# Antibody Fv variants against a bacterial DUF952 domain-containing protein

The target is a bacterial DUF952 domain-containing protein: MNEKPLLHIVLRSVWIAAEQQGQPYKGNTFETEGFIHCSTPEQVIEVANYLYHGIDGLILLKIDPSKVTSPIRYEDAGNGKLYPHIYGPLDLEAIVGTIDFTPRADGTFAVLK

Starting Fv (chains numbered sequentially; H: marks heavy, L: light, and target residues have no prefix): VH: QVQLVQSGAEVKKPGASVKVSCKASGYTLIGIIINWVRQAPGQGLEWMGEIVLGNSQTYYDEKFQGRVTMTRDTSISTAYMELSRLRSDDTAVYYCARKNFFEYLRLDYWGQGTTVTVSS VL: DIQMTQSPSFLSASVGDRVTITCRASQSINTLLAWYQQKPEKAPKRLIYKSSYLDSGVPSRFSGSGSGTEFTLTISSLQPEDFATYYCQQSDLQQSTFGQGTKLEIK

Co-folded model of the target and the binder:
Amino acid sequence: MNEKPLLHIVLRSVWIAAEQQGQPYKGNTFETEGFIHCSTPEQVIEVANYLYHGIDGLILLKIDPSKVTSPIRYEDAGNGKLYPHIYGPLDLEAIVGTIDFTPRADGTFAVLK
Amino acid sequence: QVQLVQSGAEVKKPGASVKVSCKASGYTLIGIIINWVRQAPGQGLEWMGEIVLGNSQTYYDEKFQGRVTMTRDTSISTAYMELSRLRSDDTAVYYCARKNFFEYLRLDYWGQGTTVTVSS
Amino acid sequence: DIQMTQSPSFLSASVGDRVTITCRASQSINTLLAWYQQKPEKAPKRLIYKSSYLDSGVPSRFSGSGSGTEFTLTISSLQPEDFATYYCQQSDLQQSTFGQGTKLEIK
Repeated sequence: MNEKPLLHIVLRSVWIAAEQQGQPYKGNTFETEGFIHCSTPEQVIEVANYLYHGIDGLILLKIDPSKVTSPIRYEDAGNGKLYPHIYGPLDLEAIVGTIDFTPRADGTFAVLK
Repeated sequence: QVQLVQSGAEVKKPGASVKVSCKASGYTLIGIIINWVRQAPGQGLEWMGEIVLGNSQTYYDEKFQGRVTMTRDTSISTAYMELSRLRSDDTAVYYCARKNFFEYLRLDYWGQGTTVTVSS
Repeated sequence: DIQMTQSPSFLSASVGDRVTITCRASQSINTLLAWYQQKPEKAPKRLIYKSSYLDSGVPSRFSGSGSGTEFTLTISSLQPEDFATYYCQQSDLQQSTFGQGTKLEIK
């Protein structure tokens, strides 16, 4: 992989259900938002600590952007930072792995190595 | 899909406190930010603050700092706003609304409003 | 803090008219501006987000434009159901700011 991966925060249970369907991944918010929200490795911990503090049962979907067939747009969520948004379903082949994403005892998430 | 249902109207005397509830329903409760916005009779919308439901972090407008407390109970998917030391000019309709982190921070779902009347 | 200033505060117009409402931010907010419509005794309804994107179910006679500090909401041909109060809103992760509102009344 010549590019840094994109990361998507999701409940393990939601991912398992979607994987079992065998269809391109849409996530929970695609029908209402029209895109799949992602983070770069540099962004994901801040997002997790802001939105998902103390929440168990999460994983990161590791996405190879070179395998994504839908448009990827970097857009400002309102904080002056540009986040990658995938405007369409995500082929399962673009999801190249998962990373367990468990908060520490204090609810915070550690920087990925 | 997401619905926000607020508690019923309240009548309070000056100096009392009021606690308004906002129950969120739907599957996507993780990553929800609830904003509280009030509107006095004949006036515009006034932002009071927000709570991030996942971690209970709060941010208050300075006008309300020291009088407002926003809390949540994730087991029943409910956010609360408590305003203390009420004055007659706190008479307003109080709304909860979801701020959508993923779609440009707009308030995309609103509760029906809770009328709070402060009178002697 | 970011201040949002709407103009005009009050607008009288007839069915079929074209109206424009302006919202100005005290500092650049890029395109992160939303518009809401509020009818008496109702919660606000979302109209436009990201300055110019229509929310689901919003009639095409509504349009928004602008970036940076100056934004407009335009209704190209007023209908009876459009008489309401309109608010712009800027948002940040830790705060949100509304304009003071524009009341649009039938002439």

All structures and binding outcomes described here are computational estimates, and none has been measured.

## Variant 1

Combining H:V52Y, H:F101Y and L:N30K is expected to reduce affinity, so the starting Fv remains the working design. The mutations add bulk to CDR-H2, a hydroxyl to CDR-H3 and a positive charge to CDR-L1. Neither Fv can be placed reliably on the target, so contacts cannot explain the difference.

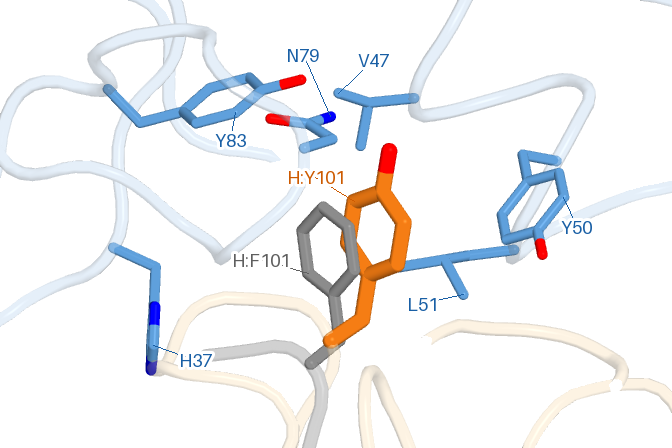
H:F101Y with target V47, Y50, L51 and Y83, showing the old side chain in gray, the new one in orange and target residues in blue. Each close-up shows one of several predicted models, with close polar atoms joined by dashes; some don't hold up in repeat predictions, and the text doesn't count them.

## Variant 2

With H:E50F, H:F101V and H:F102I, predicted affinity falls, and the starting Fv is retained. An acidic side chain in CDR-H2 becomes aromatic, while two CDR-H3 rings give way to smaller, branched groups. The binding mode is still uncertain, leaving the cause open.

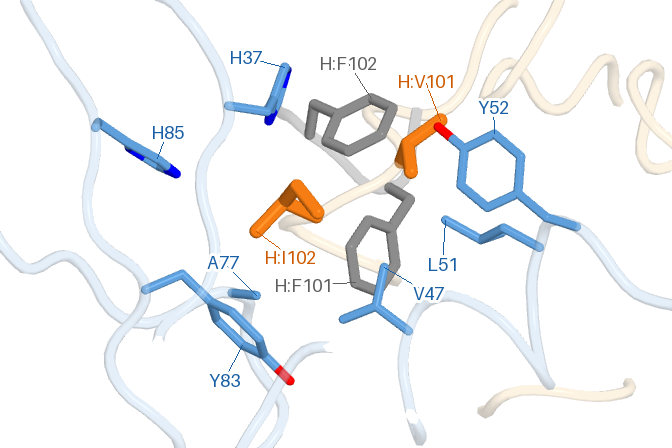
H:F101V and H:F102I with target H37, V47, L51 and Y83.

## Variant 3

H:N55S and H:S56G give a better predicted binder, which becomes the working design. The Fv now adopts a well-defined pose in which H:S55 rests against target H53, while H:G56 makes no consistent contact. The smaller serine and flexible glycine may help CDR-H2 settle against the target, although their effects cannot be separated.

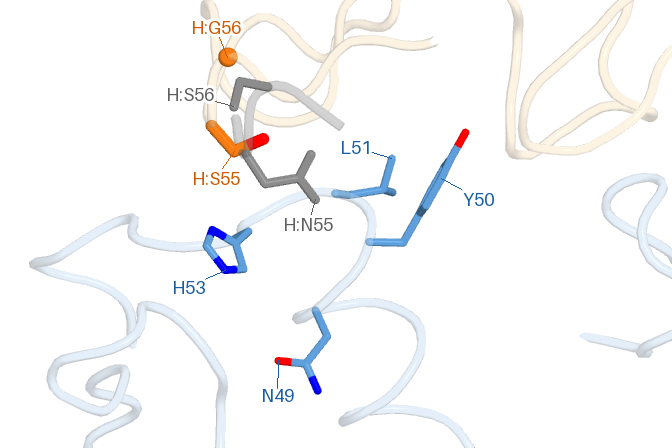
H:N55S and H:S56G with target N49, Y50, L51 and H53.

## Variant 4

The pair H:F101Y and H:L105H is predicted to be beneficial and is carried forward. H:Y101 lies against target Y50 and L51, as the phenylalanine does. Whereas H:L105 only grazes target A77 and G78, H:H105 hydrogen-bonds to the A77 backbone and packs against G78. Elsewhere, H:Y109 gains contact with target T32. Leucine's side chain cannot form such a bond, making histidine a plausible but unproven source of the gain.

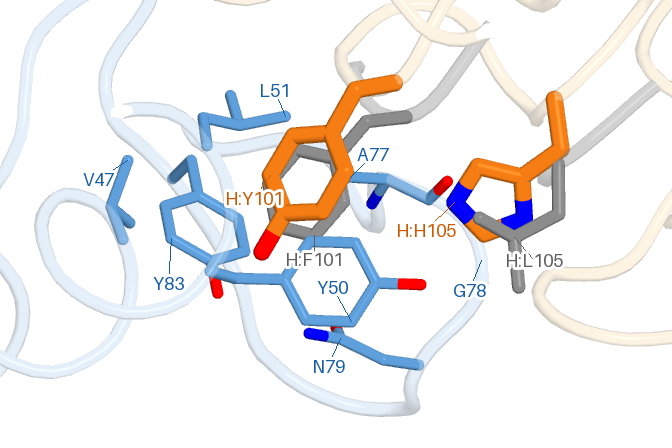
H:F101Y and H:L105H with target Y50, L51, A77 and G78.

## Variant 5

H:E50V, H:V52A and H:H105F are expected to reduce affinity sharply and are discarded. In the working design, H:E50 brushes target Y50, H:V52 sits against Y50 and L51, and H:H105 bonds to the A77 backbone. The variant has no reliable pose. Alanine offers less hydrophobic surface and phenylalanine cannot replace histidine's hydrogen bond, so either could contribute.

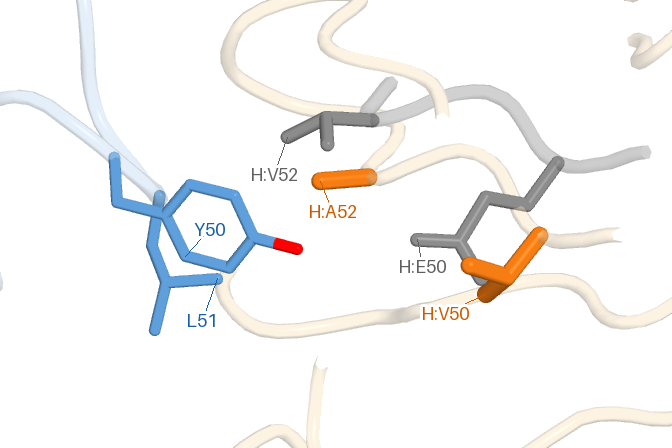
H:E50V and H:V52A with target Y50 and L51.

## Variant 6

Introducing H:Y27W, H:H105T and H:Y109S yields a much poorer predicted binder, leaving the working design unchanged. Before mutation, H:Y27 lightly touches target N28, H:H105 engages A77 and G78, and H:Y109 leans on T32. Afterward, the Fv's placement is uncertain. The shorter threonine and serine may fail to reach those partners, though the bulkier tryptophan could also interfere.

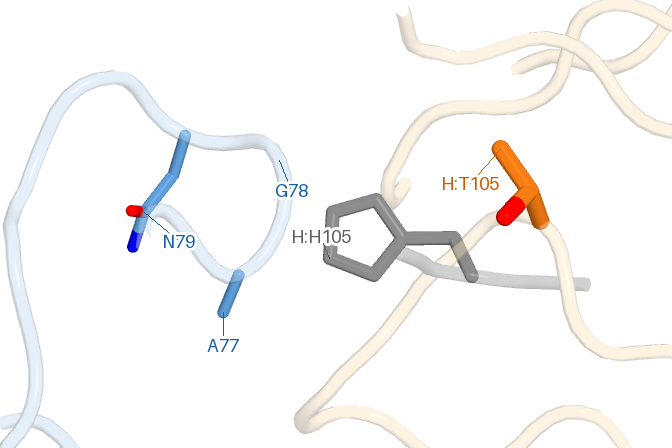
H:H105T, superposed on the earlier design's pose, with target A77, G78 and N79.

## Variant 7

Together, H:I30A, H:Y101F and H:H105G are predicted to be strongly deleterious and are not kept. They remove most of H:I30, which nestles against target L11, Y52 and I55, and the histidine side chain that bonds to A77. No dependable pose remains. These truncations seem likelier causes than the loss of a hydroxyl from H:Y101, beside target Y50 and L51.

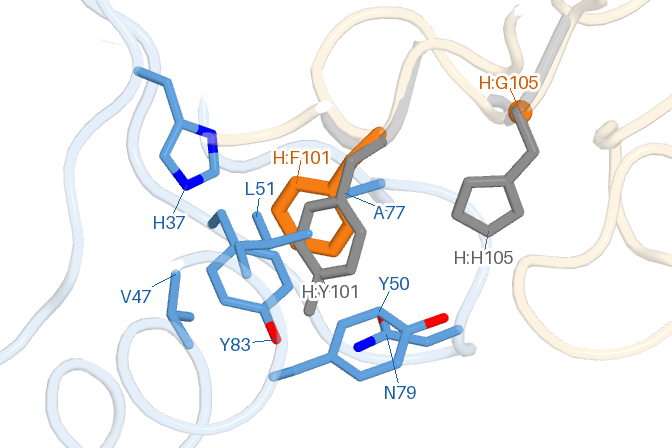
H:Y101F and H:H105G with target Y50, L51, A77 and N79.

## Variant 8

With H:I30T alone, predicted affinity falls steeply, and the working design keeps its isoleucine. The model no longer settles on a binding mode. Threonine is also branched, but smaller and polar, so it probably fits poorly against the hydrophobic patch of target L11, Y52 and I55 that H:I30 occupies in the current pose.

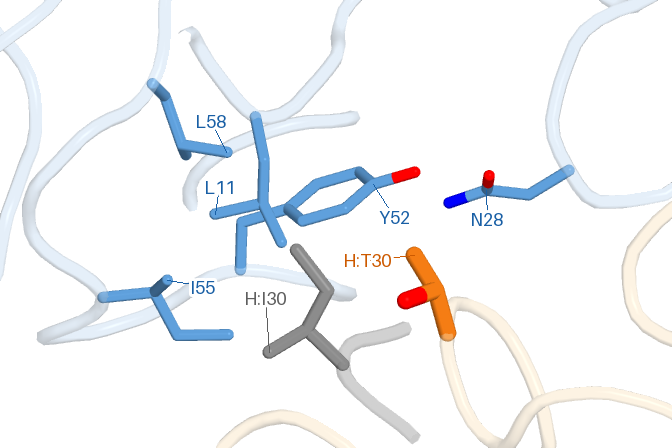
H:I30T with target L11, N28, Y52 and I55.

## Variant 9

H:Y27S, H:S55H and H:Y104N make a poorer predicted binder and are set aside. H:H55 keeps the contact with target H53, adds Y52 and hydrogen-bonds to the Y50 backbone, while H:S27 loses a marginal contact with N28. H:Y104 packs against target D76 and A77 and bonds to both backbones, whereas H:N104 only skims that stretch. This loss in CDR-H3 may outweigh the additions in CDR-H2.

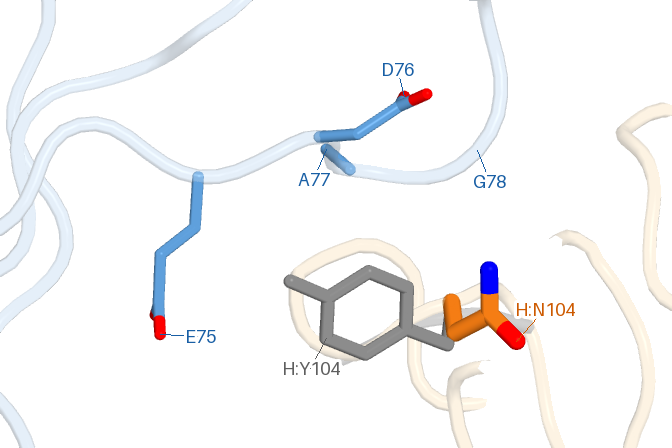
H:Y104N with target E75, D76, A77 and G78.

## Variant 10

The combination of H:I30T, H:Q57Y and H:Y101F is expected to enhance affinity and becomes the working design. The pose shifts. H:T30 leaves the hydrophobic patch to hydrogen-bond with target N28 and contact T29. H:Y57 reaches target H53, whereas glutamine has no stable partner. H:F101 retains target Y50 and L51 and adds H37, V47, A77 and Y83, largely nonpolar surroundings that may suit a ring without a hydroxyl.

Elsewhere, H:S55 moves from target H53 to I55, L:L32 meets N79 and L:K50 meets D76. H:I33 loses target L51, and H:R98 loses its salt bridge to E33. Since H:I30T alone is predicted to be strongly deleterious, its effect appears to depend on the accompanying mutations and the new pose.

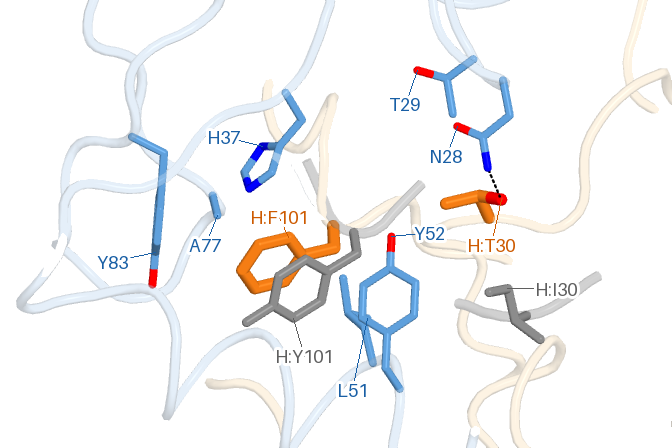
H:I30T and H:Y101F with target N28, T29, H37, L51 and Y83.

## Variant 11

When H:V52F, H:F102E and L:S91E are introduced, predicted affinity drops sharply, and none is adopted. In the working design, H:V52 contacts target Y50 and L51, H:F102 lies among T29, F35, H37 and L51, and L:S91 just reaches G78. The variant cannot be positioned with confidence. Burying a carboxylate in place of the H:F102 ring is one plausible cost, and crowding by H:F52 is another.

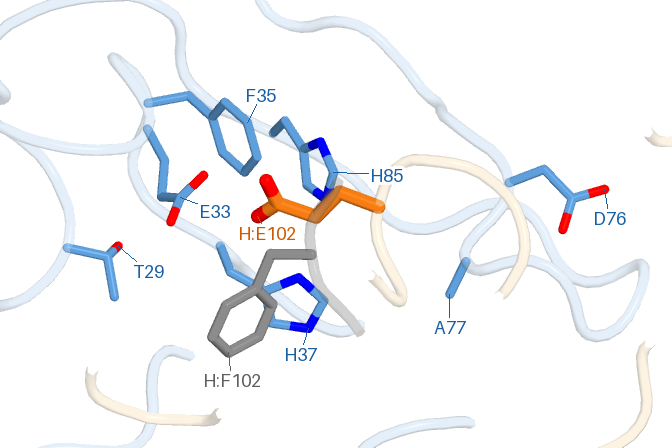
H:F102E, superposed on the earlier design's pose, with target T29, E33, F35 and H37.

## Variant 12

H:G54F is predicted to be beneficial and joins the working design. Glycine makes only glancing contact with target I55, whereas phenylalanine covers both Y52 and I55. The gain belongs to this single mutation and probably reflects added hydrophobic packing, even though H:V52 loses contact with target Y50 in this model.

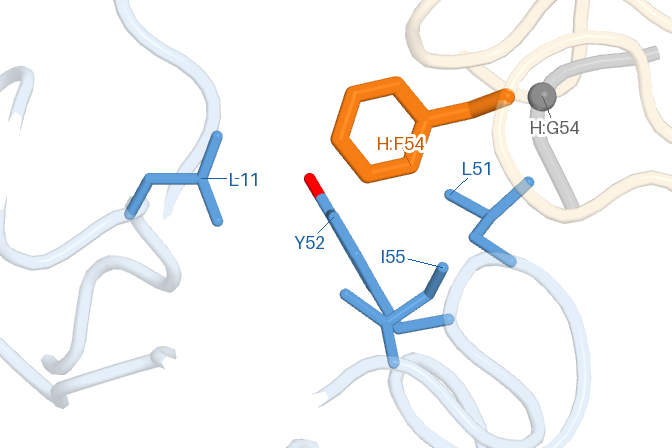
H:G54F with target L11, L51, Y52 and I55.

## Variant 13

With H:F102W, L:N30D and L:Q94G, predicted affinity rises, and all three are carried forward. H:W102 keeps target F35, H37 and L51, gives up T29 and reaches V47 and Y83. L:D30, like the asparagine, has no persistent partner, and L:G94 retains only a trace of glutamine's contact with target Y50. Meanwhile, H:L29 gains target T29 and E33, H:T30 gains Y52, and L:L32 loses N79. The larger indole may fill its site better, but it is not tested alone.

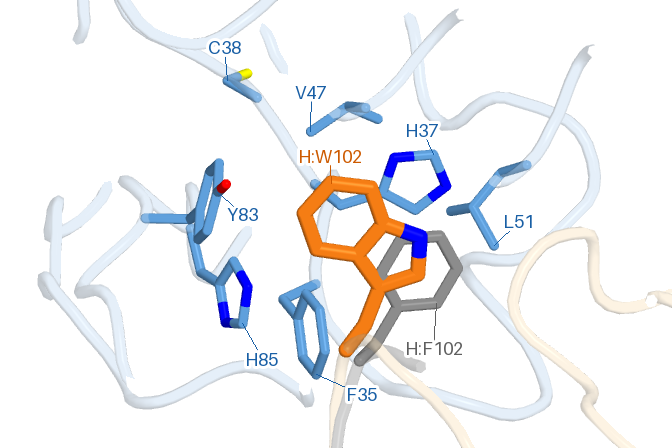
H:F102W with target F35, H37, V47, L51 and Y83.

## Variant 14

H:I33L is predicted to be neutral, so isoleucine stays in the working design. Both side chains rest against target Y50, suggesting that this contact tolerates different branching when size and hydrophobicity are preserved.

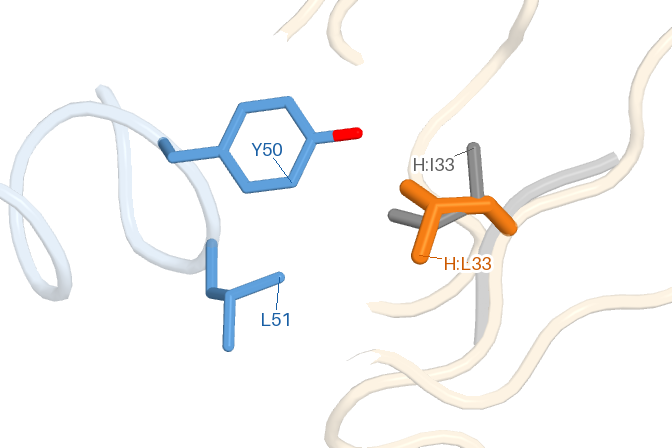
H:I33L with target Y50 and L51.

## Variant 15

H:V52D and H:R106F are expected to reduce affinity greatly and are not retained. In the working design, H:V52 again contacts both target Y50 and L51, while H:R106 scarcely reaches Y87. The variant lacks a well-defined pose. A charged aspartate beside these hydrophobic residues is a likely penalty, although replacing the arginine could also disturb CDR-H3.

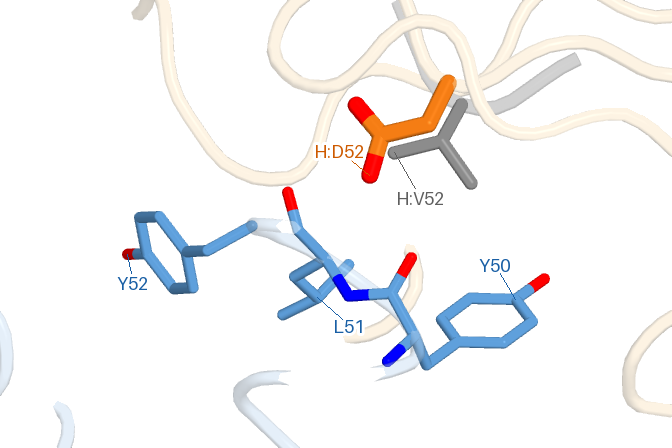
H:V52D with target Y50, L51 and Y52.

## Final design

Variant 13 is the best overall and a far better predicted binder than the starting Fv. It carries H:I30T, H:G54F, H:N55S, H:S56G, H:Q57Y, H:F102W, H:L105H, L:N30D and L:Q94G, and its interface is modelled with confidence.

Final sequence: VH: QVQLVQSGAEVKKPGASVKVSCKASGYTLTGIIINWVRQAPGQGLEWMGEIVLFSGYTYYDEKFQGRVTMTRDTSISTAYMELSRLRSDDTAVYYCARKNFWEYHRLDYWGQGTTVTVSS VL: DIQMTQSPSFLSASVGDRVTITCRASQSIDTLLAWYQQKPEKAPKRLIYKSSYLDSGVPSRFSGSGSGTEFTLTISSLQPEDFATYYCQQSDLGQSTFGQGTKLEIK

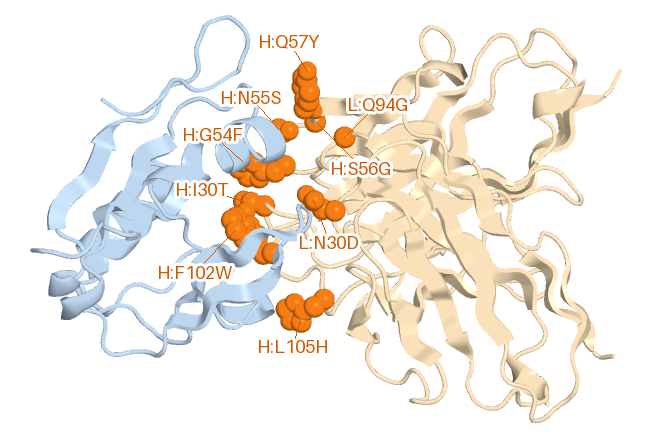
The final complex, with the target in pale blue, the binder in pale orange and side chains that differ from the start as orange spheres.

## What the target wants from a binder

The predictions favor an aromatic core in CDR-H3. H:F101 and H:W102 share target V47, L51 and Y83, with the tryptophan extending to F35 and H37, while H:Y104 covers A77 and G78. Target Y50 is a second focus, surrounded by aliphatic H:I33, H:V52 and L:L93, aromatic H:Y59 and a hydrogen bond from H:E50. Nearby, rings are favored at H:F54, against target Y52 and I55, and more tentatively at H:Y57, against H53.

Polar side chains complete the modelled interface: H:T30 hydrogen-bonds to target Y52, H:N100 to E33, and L:K50 forms a salt bridge with D76. H:E103 sits close to the like charge of target E33, an untested liability.

The predictions argue against acidic replacements for H:V52 or H:W102 and against shrinking the CDR-H3 aromatics, although that evidence comes from combined mutations. Every variant replacing H:H105 is also a much poorer predicted binder, but each carries other mutations and precedes the pose shift. As H:I30T shows, a preference seen in one pose need not hold in another.